# Nanobody mutations against an Actinomycetes FCD domain-containing protein

Target, the FCD domain-containing protein: MGWADHYRRRDALDAVLSDARRDPSAPLIVDPDVFGSLHELLLALDHRWQNKLTARMESARLDGHMDEDRVTAELAAEEPVLRAVLDAHLSLGSYRTVGMTP

Starting nanobody (numbered sequentially, as is the target): QVQLVESGGALVQPGGSLRLSCAASGFPVEFGYMRWYRQAPGKEREWVAGMDGFDGSTSYEDSVKGRFTISRDDARNTVYLQMNSLKPEDTAVYYCNVLRSRSYWGQGTQVTVSS

Computed backbone of the complex, before any changes:
Amino acid sequence: MGWADHYRRRDALDAVLSDARRDPSAPLIVDPDVFGSLHELLLALDHRWQNKLTARMESARLDGHMDEDRVTAELAAEEPVLRAVLDAHLSLGSYRTVGMTP
Amino acid sequence: QVQLVESGGALVQPGGSLRLSCAASGFPVEFGYMRWYRQAPGKEREWVAGMDGFDGSTSYEDSVKGRFTISRDDARNTVYLQMNSLKPEDTAVYYCNVLRSRSYWGQGTQVTVSS
Repeated sequence: MGWADHYRRRDALDAVLSDARRDPSAPLIVDPDVFGSLHELLLALDHRWQNKLTARMESARLDGHMDEDRVTAELAAEEPVLRAVLDAHLSLGSYRTVGMTP
Repeated sequence: QVQLVESGGALVQPGGSLRLSCAASGFPVEFGYMRWYRQAPGKEREWVAGMDGFDGSTSYEDSVKGRFTISRDDARNTVYLQMNSLKPEDTAVYYCNVLRSRSYWGQGTQVTVSS
């Protein structure tokens, strides 16, 4: 069922972020039943960030107070673990050494 | 540190084609939301095209739709803007942009379409 798969993926991302709270730079545990690779997990985390950011940008435009840097900084303050995990794991060197396929 | 360097801007005749490049460093281009903007003299900077890193989906400003194509080469960590059927109103400085934890901009490349 589409709902069951949706919840499984959402729960897996939430678990990754919960575990990463202690140390966002620590190696991430990839659930093979949900994600095929670390690369796919990182893309899913980045997609969550982009979705949240897009929603806040739309709200800011409707309010007439659109400032991309301010909105982005506000999201980073609200989602510090997500931002920290992405920053720690998306550097080109770190990305290449954790098993990403060429 | 995130850096974006545009290249490929030139003087072209109306109806011509040009491909702009945006070489990225400090992050893989398949992450984040890569965008092209342009700024004509005396005008505000305007969005032209964007590409979502997650699924590769693209979007375009109405006036360039069907003429411009954004693409990327993950191996070269580079984003492209293919511009076809160029018009004098496409004359501008073109900027590459990525929105990650903050907005990052390149220095721009000049495109001039002479009438």

All structures and outcomes here are computed predictions, not laboratory measurements.

## Trial 1: P28R+E30K+S103G

Can the P28R+E30K+S103G variant out-bind the starting nanobody?

Prediction: No, it falls short. The mutations add positive charge to the binder's CDR1 and flexibility to CDR3. Neither design is placed reliably on the target, so contacts cannot explain the drop. The starting nanobody remains the parent sequence, the best design so far and the base for the next trial.

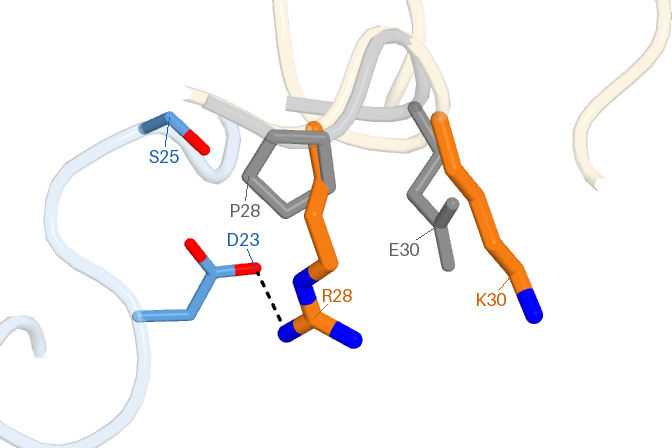
P28R+E30K near target Asp23 and Ser25, with the old binder overlaid on the new pose (old side chains gray, new ones orange, target residues blue). These views use one predicted model apiece and draw its polar contacts as dashes; the text counts only contacts that most of the models share.

## Trial 2: G32A+D52G+L99Y

Is it correct to say that G32A+D52G+L99Y outperforms the parent sequence?

Prediction: Incorrect; it underperforms. CDR1 gains a methyl group, CDR2 loses an acid and CDR3 gains an aromatic ring. The pose stays uncertain, and the mutations are dropped.

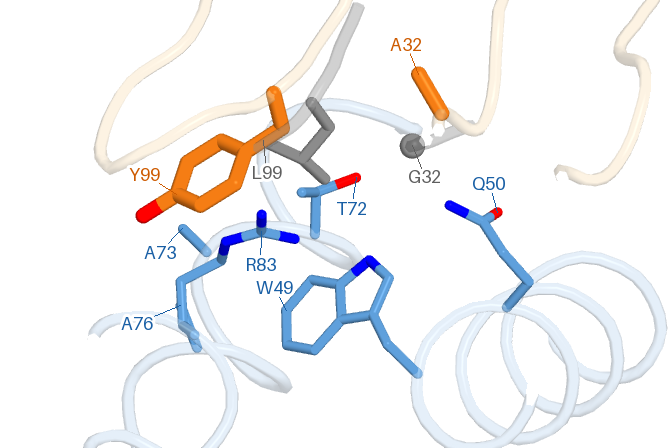
L99Y and G32A with target Trp49, Gln50 and Thr72, the old binder overlaid on the new pose.

## Trial 3: L99A

In which direction, if any, does L99A move binding?

Prediction: Downward, so Leu99 stays. Trimming this CDR3 side chain to a methyl may remove useful hydrophobic surface, though there is no dependable pose to confirm it.

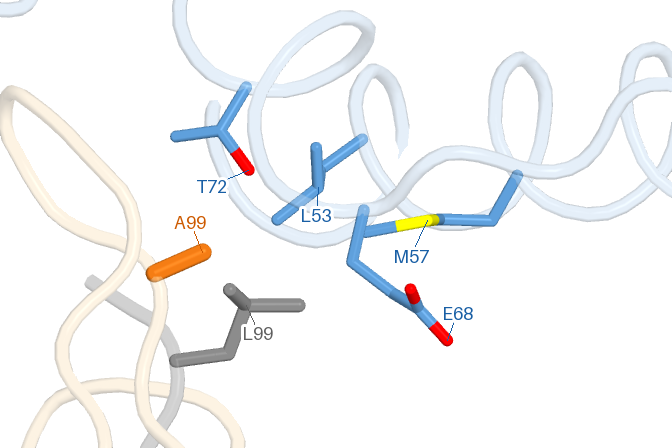
L99A with target Leu53, Met57, Glu68 and Thr72.

## Trial 4: R35D+G53A+S101L

How is binding affected by R35D+G53A+S101L?

Prediction: Negatively. The variant reverses a charge in CDR1, restricts a CDR2 glycine position and makes CDR3 greasier. No trustworthy interface emerges, and nothing is kept.

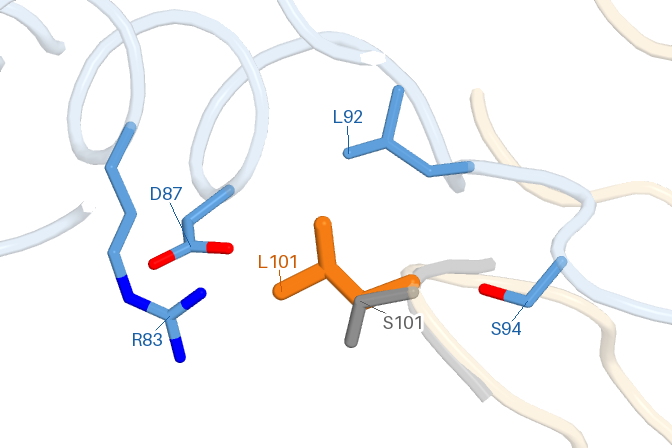
S101L with target Arg83, Asp87 and Leu92, the old binder overlaid on the new pose.

## Trial 5: P28F+F31W+L99T

Is P28F+F31W+L99T likely to make the binder stickier toward the target?

Prediction: No, likely less sticky. Bigger rings in CDR1 and a small polar residue in CDR3 leave the placement unresolved. The parent sequence stands.

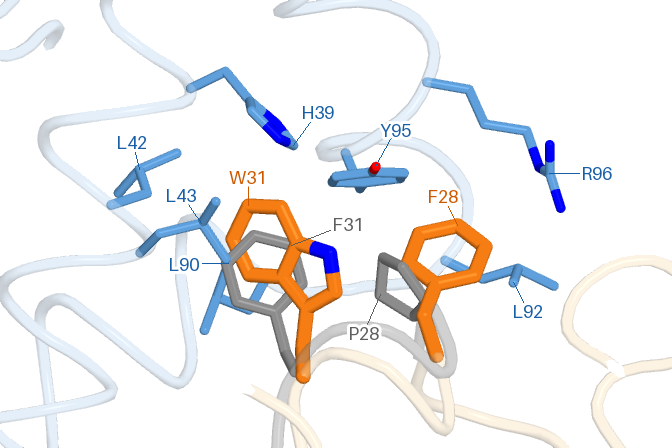
F31W and P28F with target His39, Leu43 and Tyr95.

## Trial 6: G32S+D52Y+F54L

Can the G32S+D52Y+F54L variant out-bind the parent sequence?

Prediction: No, it falls short. CDR1 gains a hydroxyl, while CDR2 trades an acid for a ring and a ring for leucine. The model again settles on no pose, and the set is discarded.

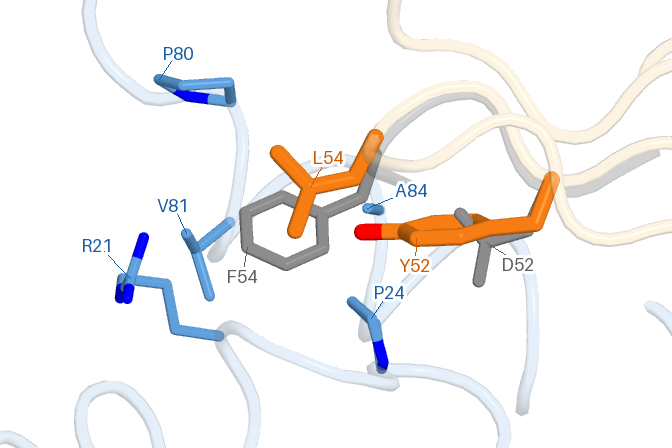
F54L and D52Y with target Arg21, Pro24 and Pro80, the old binder overlaid on the new pose.

## Trial 7: E30F+Y33H+F54N

Is it correct to say that E30F+Y33H+F54N outperforms the parent sequence?

Prediction: Incorrect; it does worse. Phenylalanine replaces an acid in CDR1, and smaller polar residues replace binder Tyr33 and Phe54. No reliable contacts account for the result, and the parent sequence is retained.

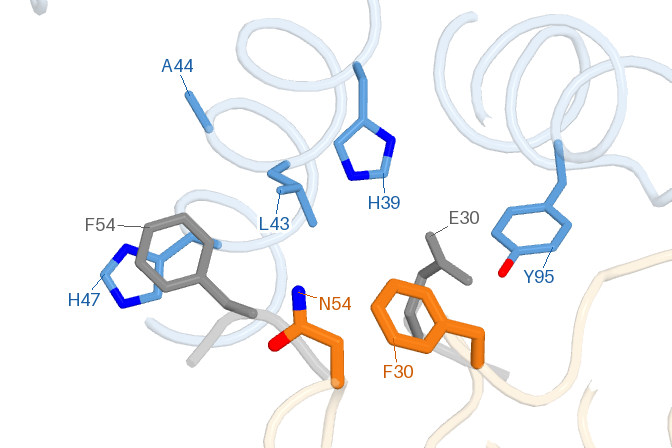
E30F and F54N with target His39, Leu43 and His47.

## Trial 8: G26A+G32D+Y33F

In which direction, if any, does G26A+G32D+Y33F move binding?

Prediction: Downward. CDR1 gives up flexible glycines and a hydroxyl and acquires a negative charge. Docking remains ambiguous, and none of these changes carries forward.

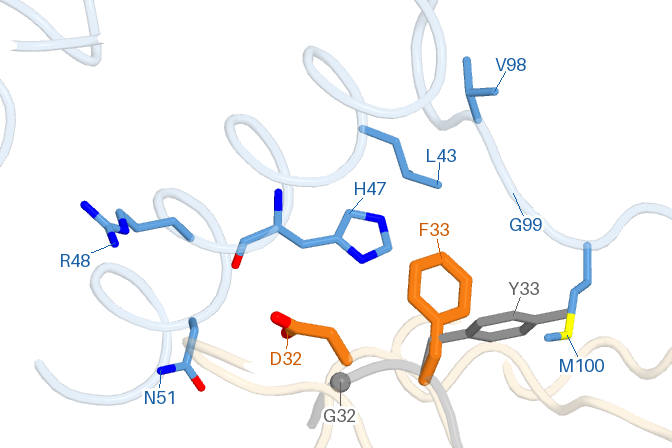
Y33F and G32D with target Leu43, His47 and Arg48, the old binder overlaid on the new pose.

## Trial 9: F27L+F31L+S101T

How is binding affected by F27L+F31L+S101T?

Prediction: Negatively. Leucines replace the CDR1 phenylalanines, and CDR3 gains a branched side chain. Without a credible pose the cause is unclear; the parent sequence is unchanged.

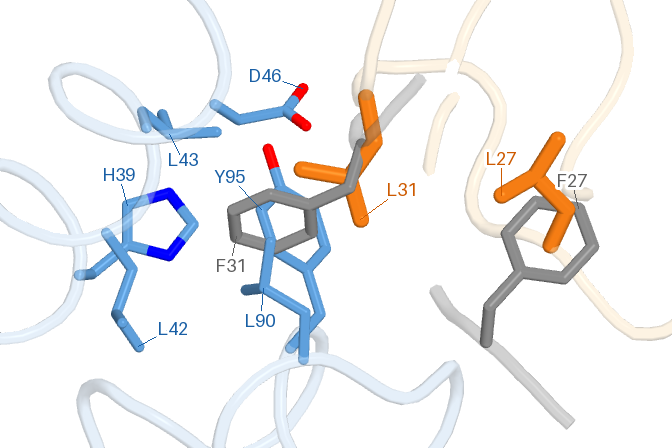
F31L and F27L with target Leu42, Leu43, Leu90 and Tyr95.

## Trial 10: S103N

Is S103N likely to make the binder stickier toward the target?

Prediction: Yes, likely stickier, and the variant becomes the parent sequence. A well-defined pose now appears. In CDR3, Asn103 hydrogen-bonds to target Glu68 and Asp69, and also meets Asp69 through packing and a backbone hydrogen bond.

Asparagine reaches farther than serine, and its amide can donate hydrogen bonds to carboxylates. That plausibly suits this acidic stretch of helix. Because it is the only mutation, the gain can be assigned to it.

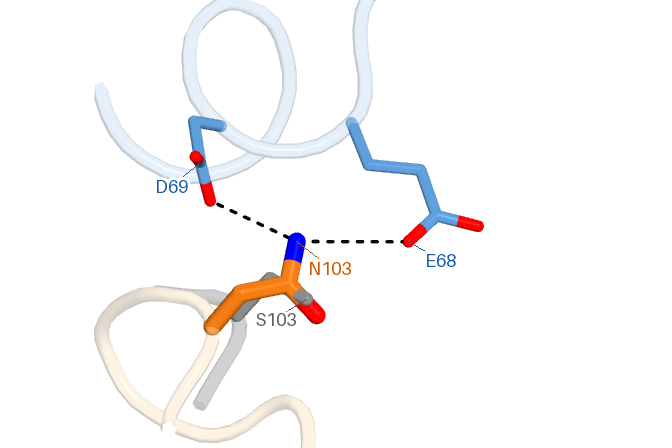
S103N with target Glu68 and Asp69.

## Trial 11: G32T+F54L+N103S

Can the G32T+F54L+N103S variant out-bind the parent sequence?

Prediction: No, it falls far short and is dropped. In the parent sequence, Gly32 makes a backbone hydrogen bond to target Asp46, Phe54 rests against target Leu43 and His47, and Asn103 engages the acidic pair. The variant alters all these sites and loses its defined pose. Undoing S103N probably contributes, but the other mutations may hurt too.

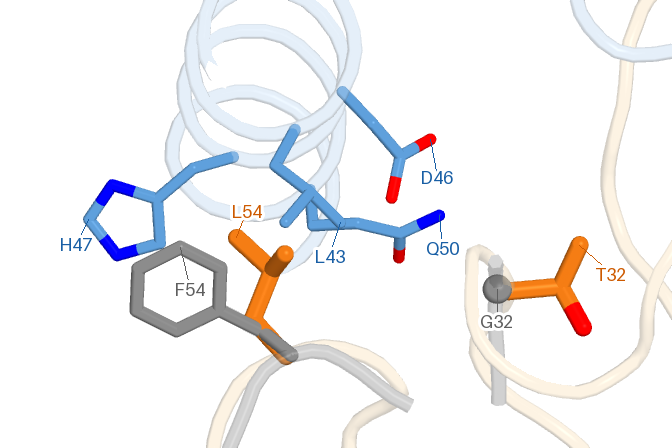
F54L and G32T with target Leu43, Asp46, His47 and Gln50.

## Trial 12: G26L+L99I+R102K

Is it correct to say that G26L+L99I+R102K outperforms the parent sequence?

Prediction: Incorrect; performance is about on par, so the parent sequence stays. Binder position 26 only grazes the target's Leu90–Leu92 loop, whether glycine or leucine. Ile99 keeps leucine's packing against target Leu53 and Thr72 but loses Glu68. Lys102, like the arginine before it, makes only glancing contact.

Peripheral or chemically conservative changes may explain the tie. Binder Asn103 also loses its hydrogen bonds to target Asp69, which suggests those particular bonds are dispensable.

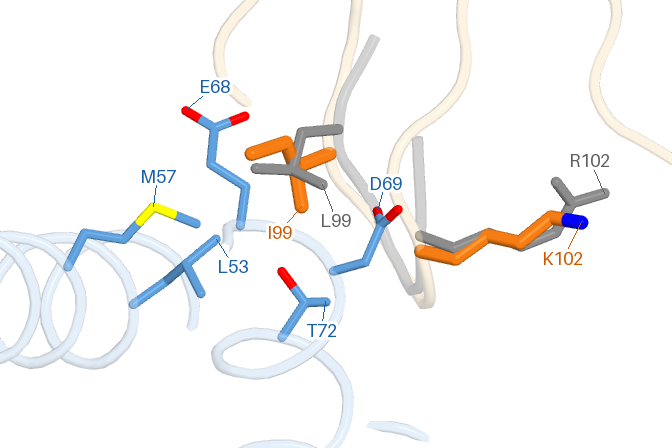
L99I and R102K with target Leu53, Glu68, Asp69 and Thr72.

## Trial 13: Y33Q+F54Y+S101D

In which direction, if any, does Y33Q+F54Y+S101D move binding?

Prediction: Upward, and all three mutations join the parent sequence. Binder Tyr33 had no consistent partner, whereas Gln33 brushes target Gln50. Tyr54 preserves the ring's packing on target Leu43 and His47 and extends it to Ala44. Asp101, like the serine, lies only loosely against target Thr72, Arg83 and Asp87. Elsewhere, binder Leu99 loses its packing on Thr72.

Broader aromatic contact with the helix is a plausible benefit, but the changes are modest and no mutation is tested alone.

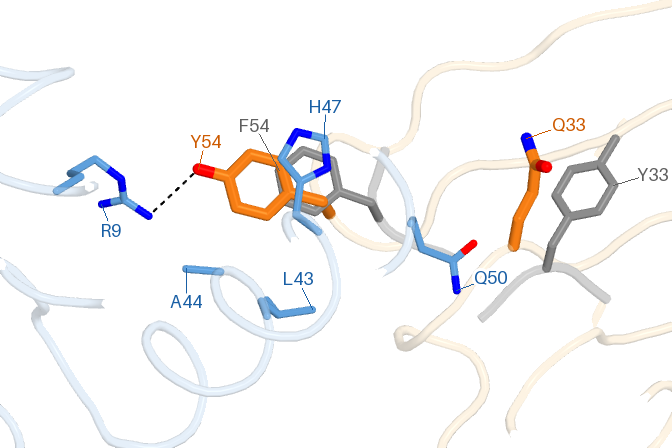
F54Y and Y33Q with target Leu43, Ala44, His47 and Gln50.

## Trial 14: P28T

How is binding affected by P28T?

Prediction: Negatively, so Pro28 stays. The proline lies against target Tyr95 and Arg96, while threonine rests on Ser94 instead. Binder Phe31 also loses its packing on Tyr95, and binder Glu30 swaps packing on target His39 for a hydrogen bond. In this version of CDR1, the rigid proline may help hold the loop against Tyr95.

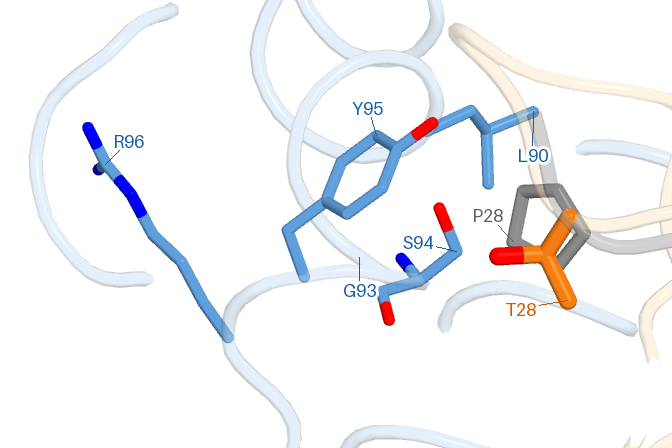
P28T with target Ser94, Tyr95 and Arg96.

## Trial 15: G32A+Y54I+D101S

Is G32A+Y54I+D101S likely to make the binder stickier toward the target?

Prediction: No, likely far less sticky; the variant is discarded. Its pose becomes indeterminate. Alanine may crowd the spot where binder Gly32 meets target Asp46, and isoleucine lacks the flat ring that covers target Leu43, Ala44 and His47. Ser101 is a weaker suspect, since earlier designs docked with it, but the effects cannot be separated.

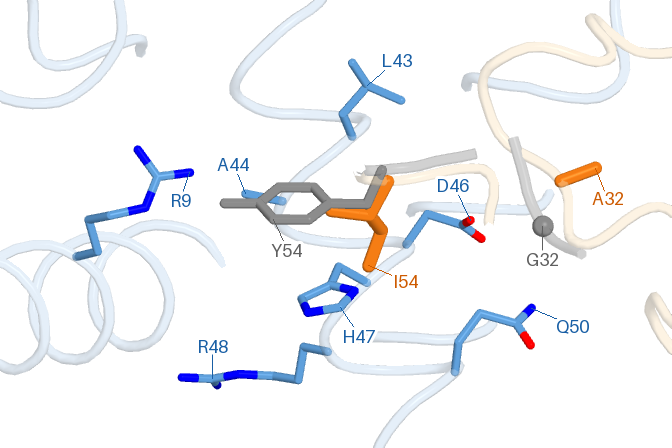
Y54I and G32A with target Leu43, Ala44, Asp46 and His47, the variant overlaid on the parent sequence's pose.

## Trial 16: P28I+Y54F+R100A

Can the P28I+Y54F+R100A variant out-bind the parent sequence?

Prediction: No, it falls far short, with no reliable placement, and is not kept. Binder Arg100 sat near the similarly charged target Arg83, so removing it might have relieved repulsion, yet no net benefit appears. Phe54 supported a pose before, which points tentatively to the loss of Arg100 or of Pro28, the binder residue lying on target Tyr95 and Arg96.

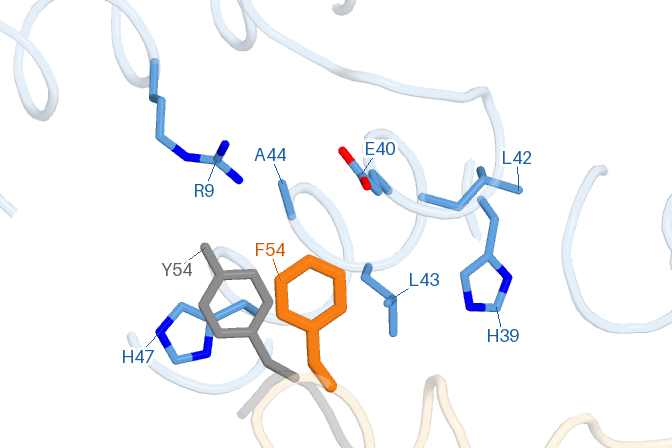
Y54F with target Arg9, Leu43, Ala44 and His47, the variant overlaid on the parent sequence's pose.

## Trial 17: G32Y

Is it correct to say that G32Y outperforms the parent sequence?

Prediction: Incorrect; it underperforms by a wide margin, and Gly32 stays. This mutation alone dissolves the pose in which the binder's backbone hydrogen-bonds to target Asp46. The site may lack room for a side chain, or CDR1 may need a backbone shape that glycine adopts easily. Either reading fits the declines in every trial that replaces Gly32, although the others include additional mutations.

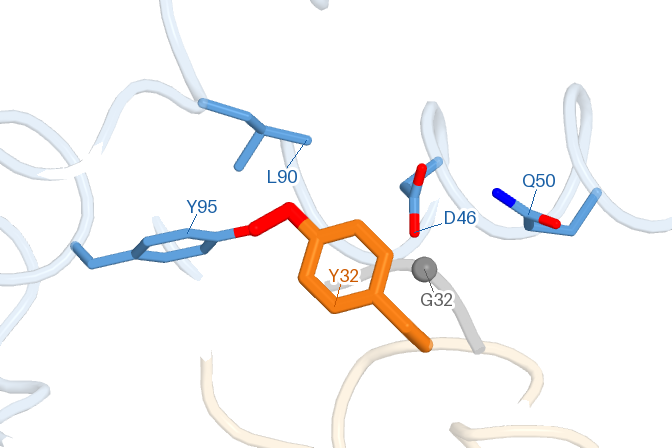
G32Y with target Asp46, Gln50, Leu90 and Tyr95.

## Trial 18: F27L+P28T+F31L

In which direction, if any, does F27L+P28T+F31L move binding?

Prediction: Sharply upward, and the variant becomes the parent sequence. The binder shifts on the target. Where Phe27 only skimmed target Leu90, Leu27 packs against Leu92. Thr28 keeps proline's contact with target Tyr95, gives up Arg96, pairs backbone to backbone with Leu92, and hydrogen-bonds to the backbone of Gly93 and Ser94. Unlike proline, threonine has both a backbone NH and a hydroxyl to offer this loop.

Binder Phe31 had spread across target His39, Leu42, Leu43, Asp46, Leu90 and Tyr95. Leu31 retains Leu43 and adds a backbone hydrogen bond to Gln50. Binder Gln33 now rests on Gln50 and hydrogen-bonds to target Asn51 and Thr54. The move costs binder Glu30 its packing on His39, Gly32 its bond to Asp46, and Arg35 its salt bridge to Glu68.

P28T alone was unfavorable, as were these leucines alongside S101T in the starting nanobody. The smaller side chains may let CDR1 settle where threonine can bond, so the benefit seems to depend on the combination and its background.

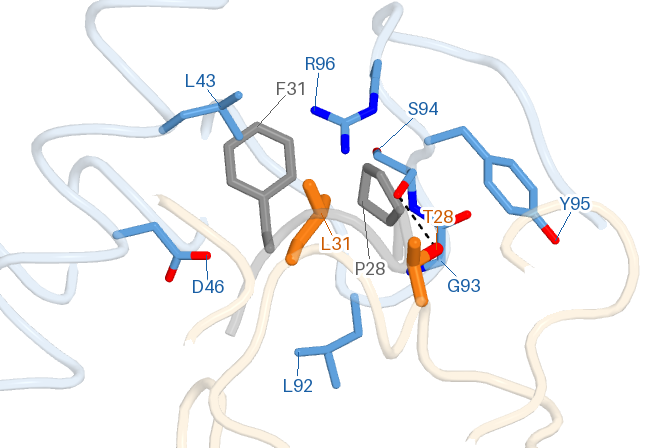
F31L and P28T with target Leu43, Asp46 and the Leu92–Arg96 stretch.

## The final design

The best design overall carries F27L+P28T+F31L+Y33Q+F54Y+S101D+S103N. It has a confidently modelled interface and is predicted to bind far better than the starting nanobody.

Final sequence: QVQLVESGGALVQPGGSLRLSCAASGLTVELGQMRWYRQAPGKEREWVAGMDGYDGSTSYEDSVKGRFTISRDDARNTVYLQMNSLKPEDTAVYYCNVLRDRNYWGQGTQVTVSS

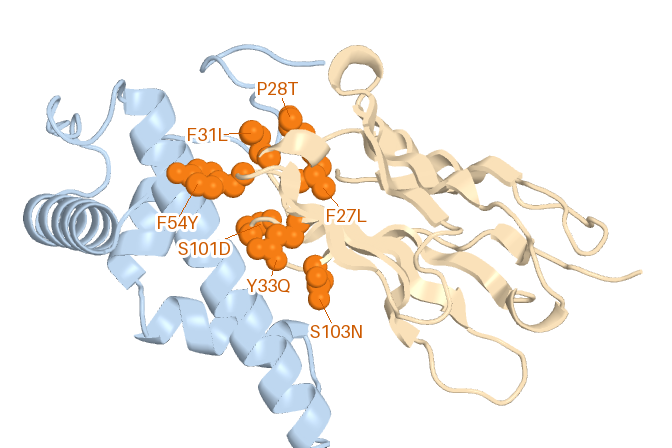
The whole final complex, with the target pale blue, the binder pale orange and the side chains that differ from the start as orange spheres.

## What this target wants from a binder

At the target's Leu92–Tyr95 loop, the predictions favor compact hydrophobic residues and hydrogen bonds to the backbone. Binder Leu27 and Thr28 supply these, in combination with Leu31 on nearby helical Leu43. Binder Arg100 and Asp101 also pack against Leu92.

Along the target's Leu43–Thr54 helical face, they favor mixed chemistry. Binder Tyr54 lays a ring over Leu43, Ala44 and His47 and hydrogen-bonds to Arg9, while binder Asp52 bonds to His47. Binder Gln33 offers an amide to Asn51 and Thr54, with Arg35 also bonding to Thr54. Binder Leu99 provides aliphatic bulk against Gln50 and Leu53; isoleucine looked tolerable there in an earlier pose.

At the target's acids, they favor hydrogen-bond donors and positive charge. Binder Asn103, the only mutation shown to help by itself, bonds to Glu68, as does framework Trp105. Binder Arg100 forms a salt bridge with Asp46, and Arg102 forms another with Asp69.

The predictions argue against enlarging binder Gly32, shrinking Leu99 to alanine, or replacing Pro28 without reshaping its neighbors. More tentatively, since these mutations came in groups, they discourage removing the ring at binder position 54 or the arginine at position 100.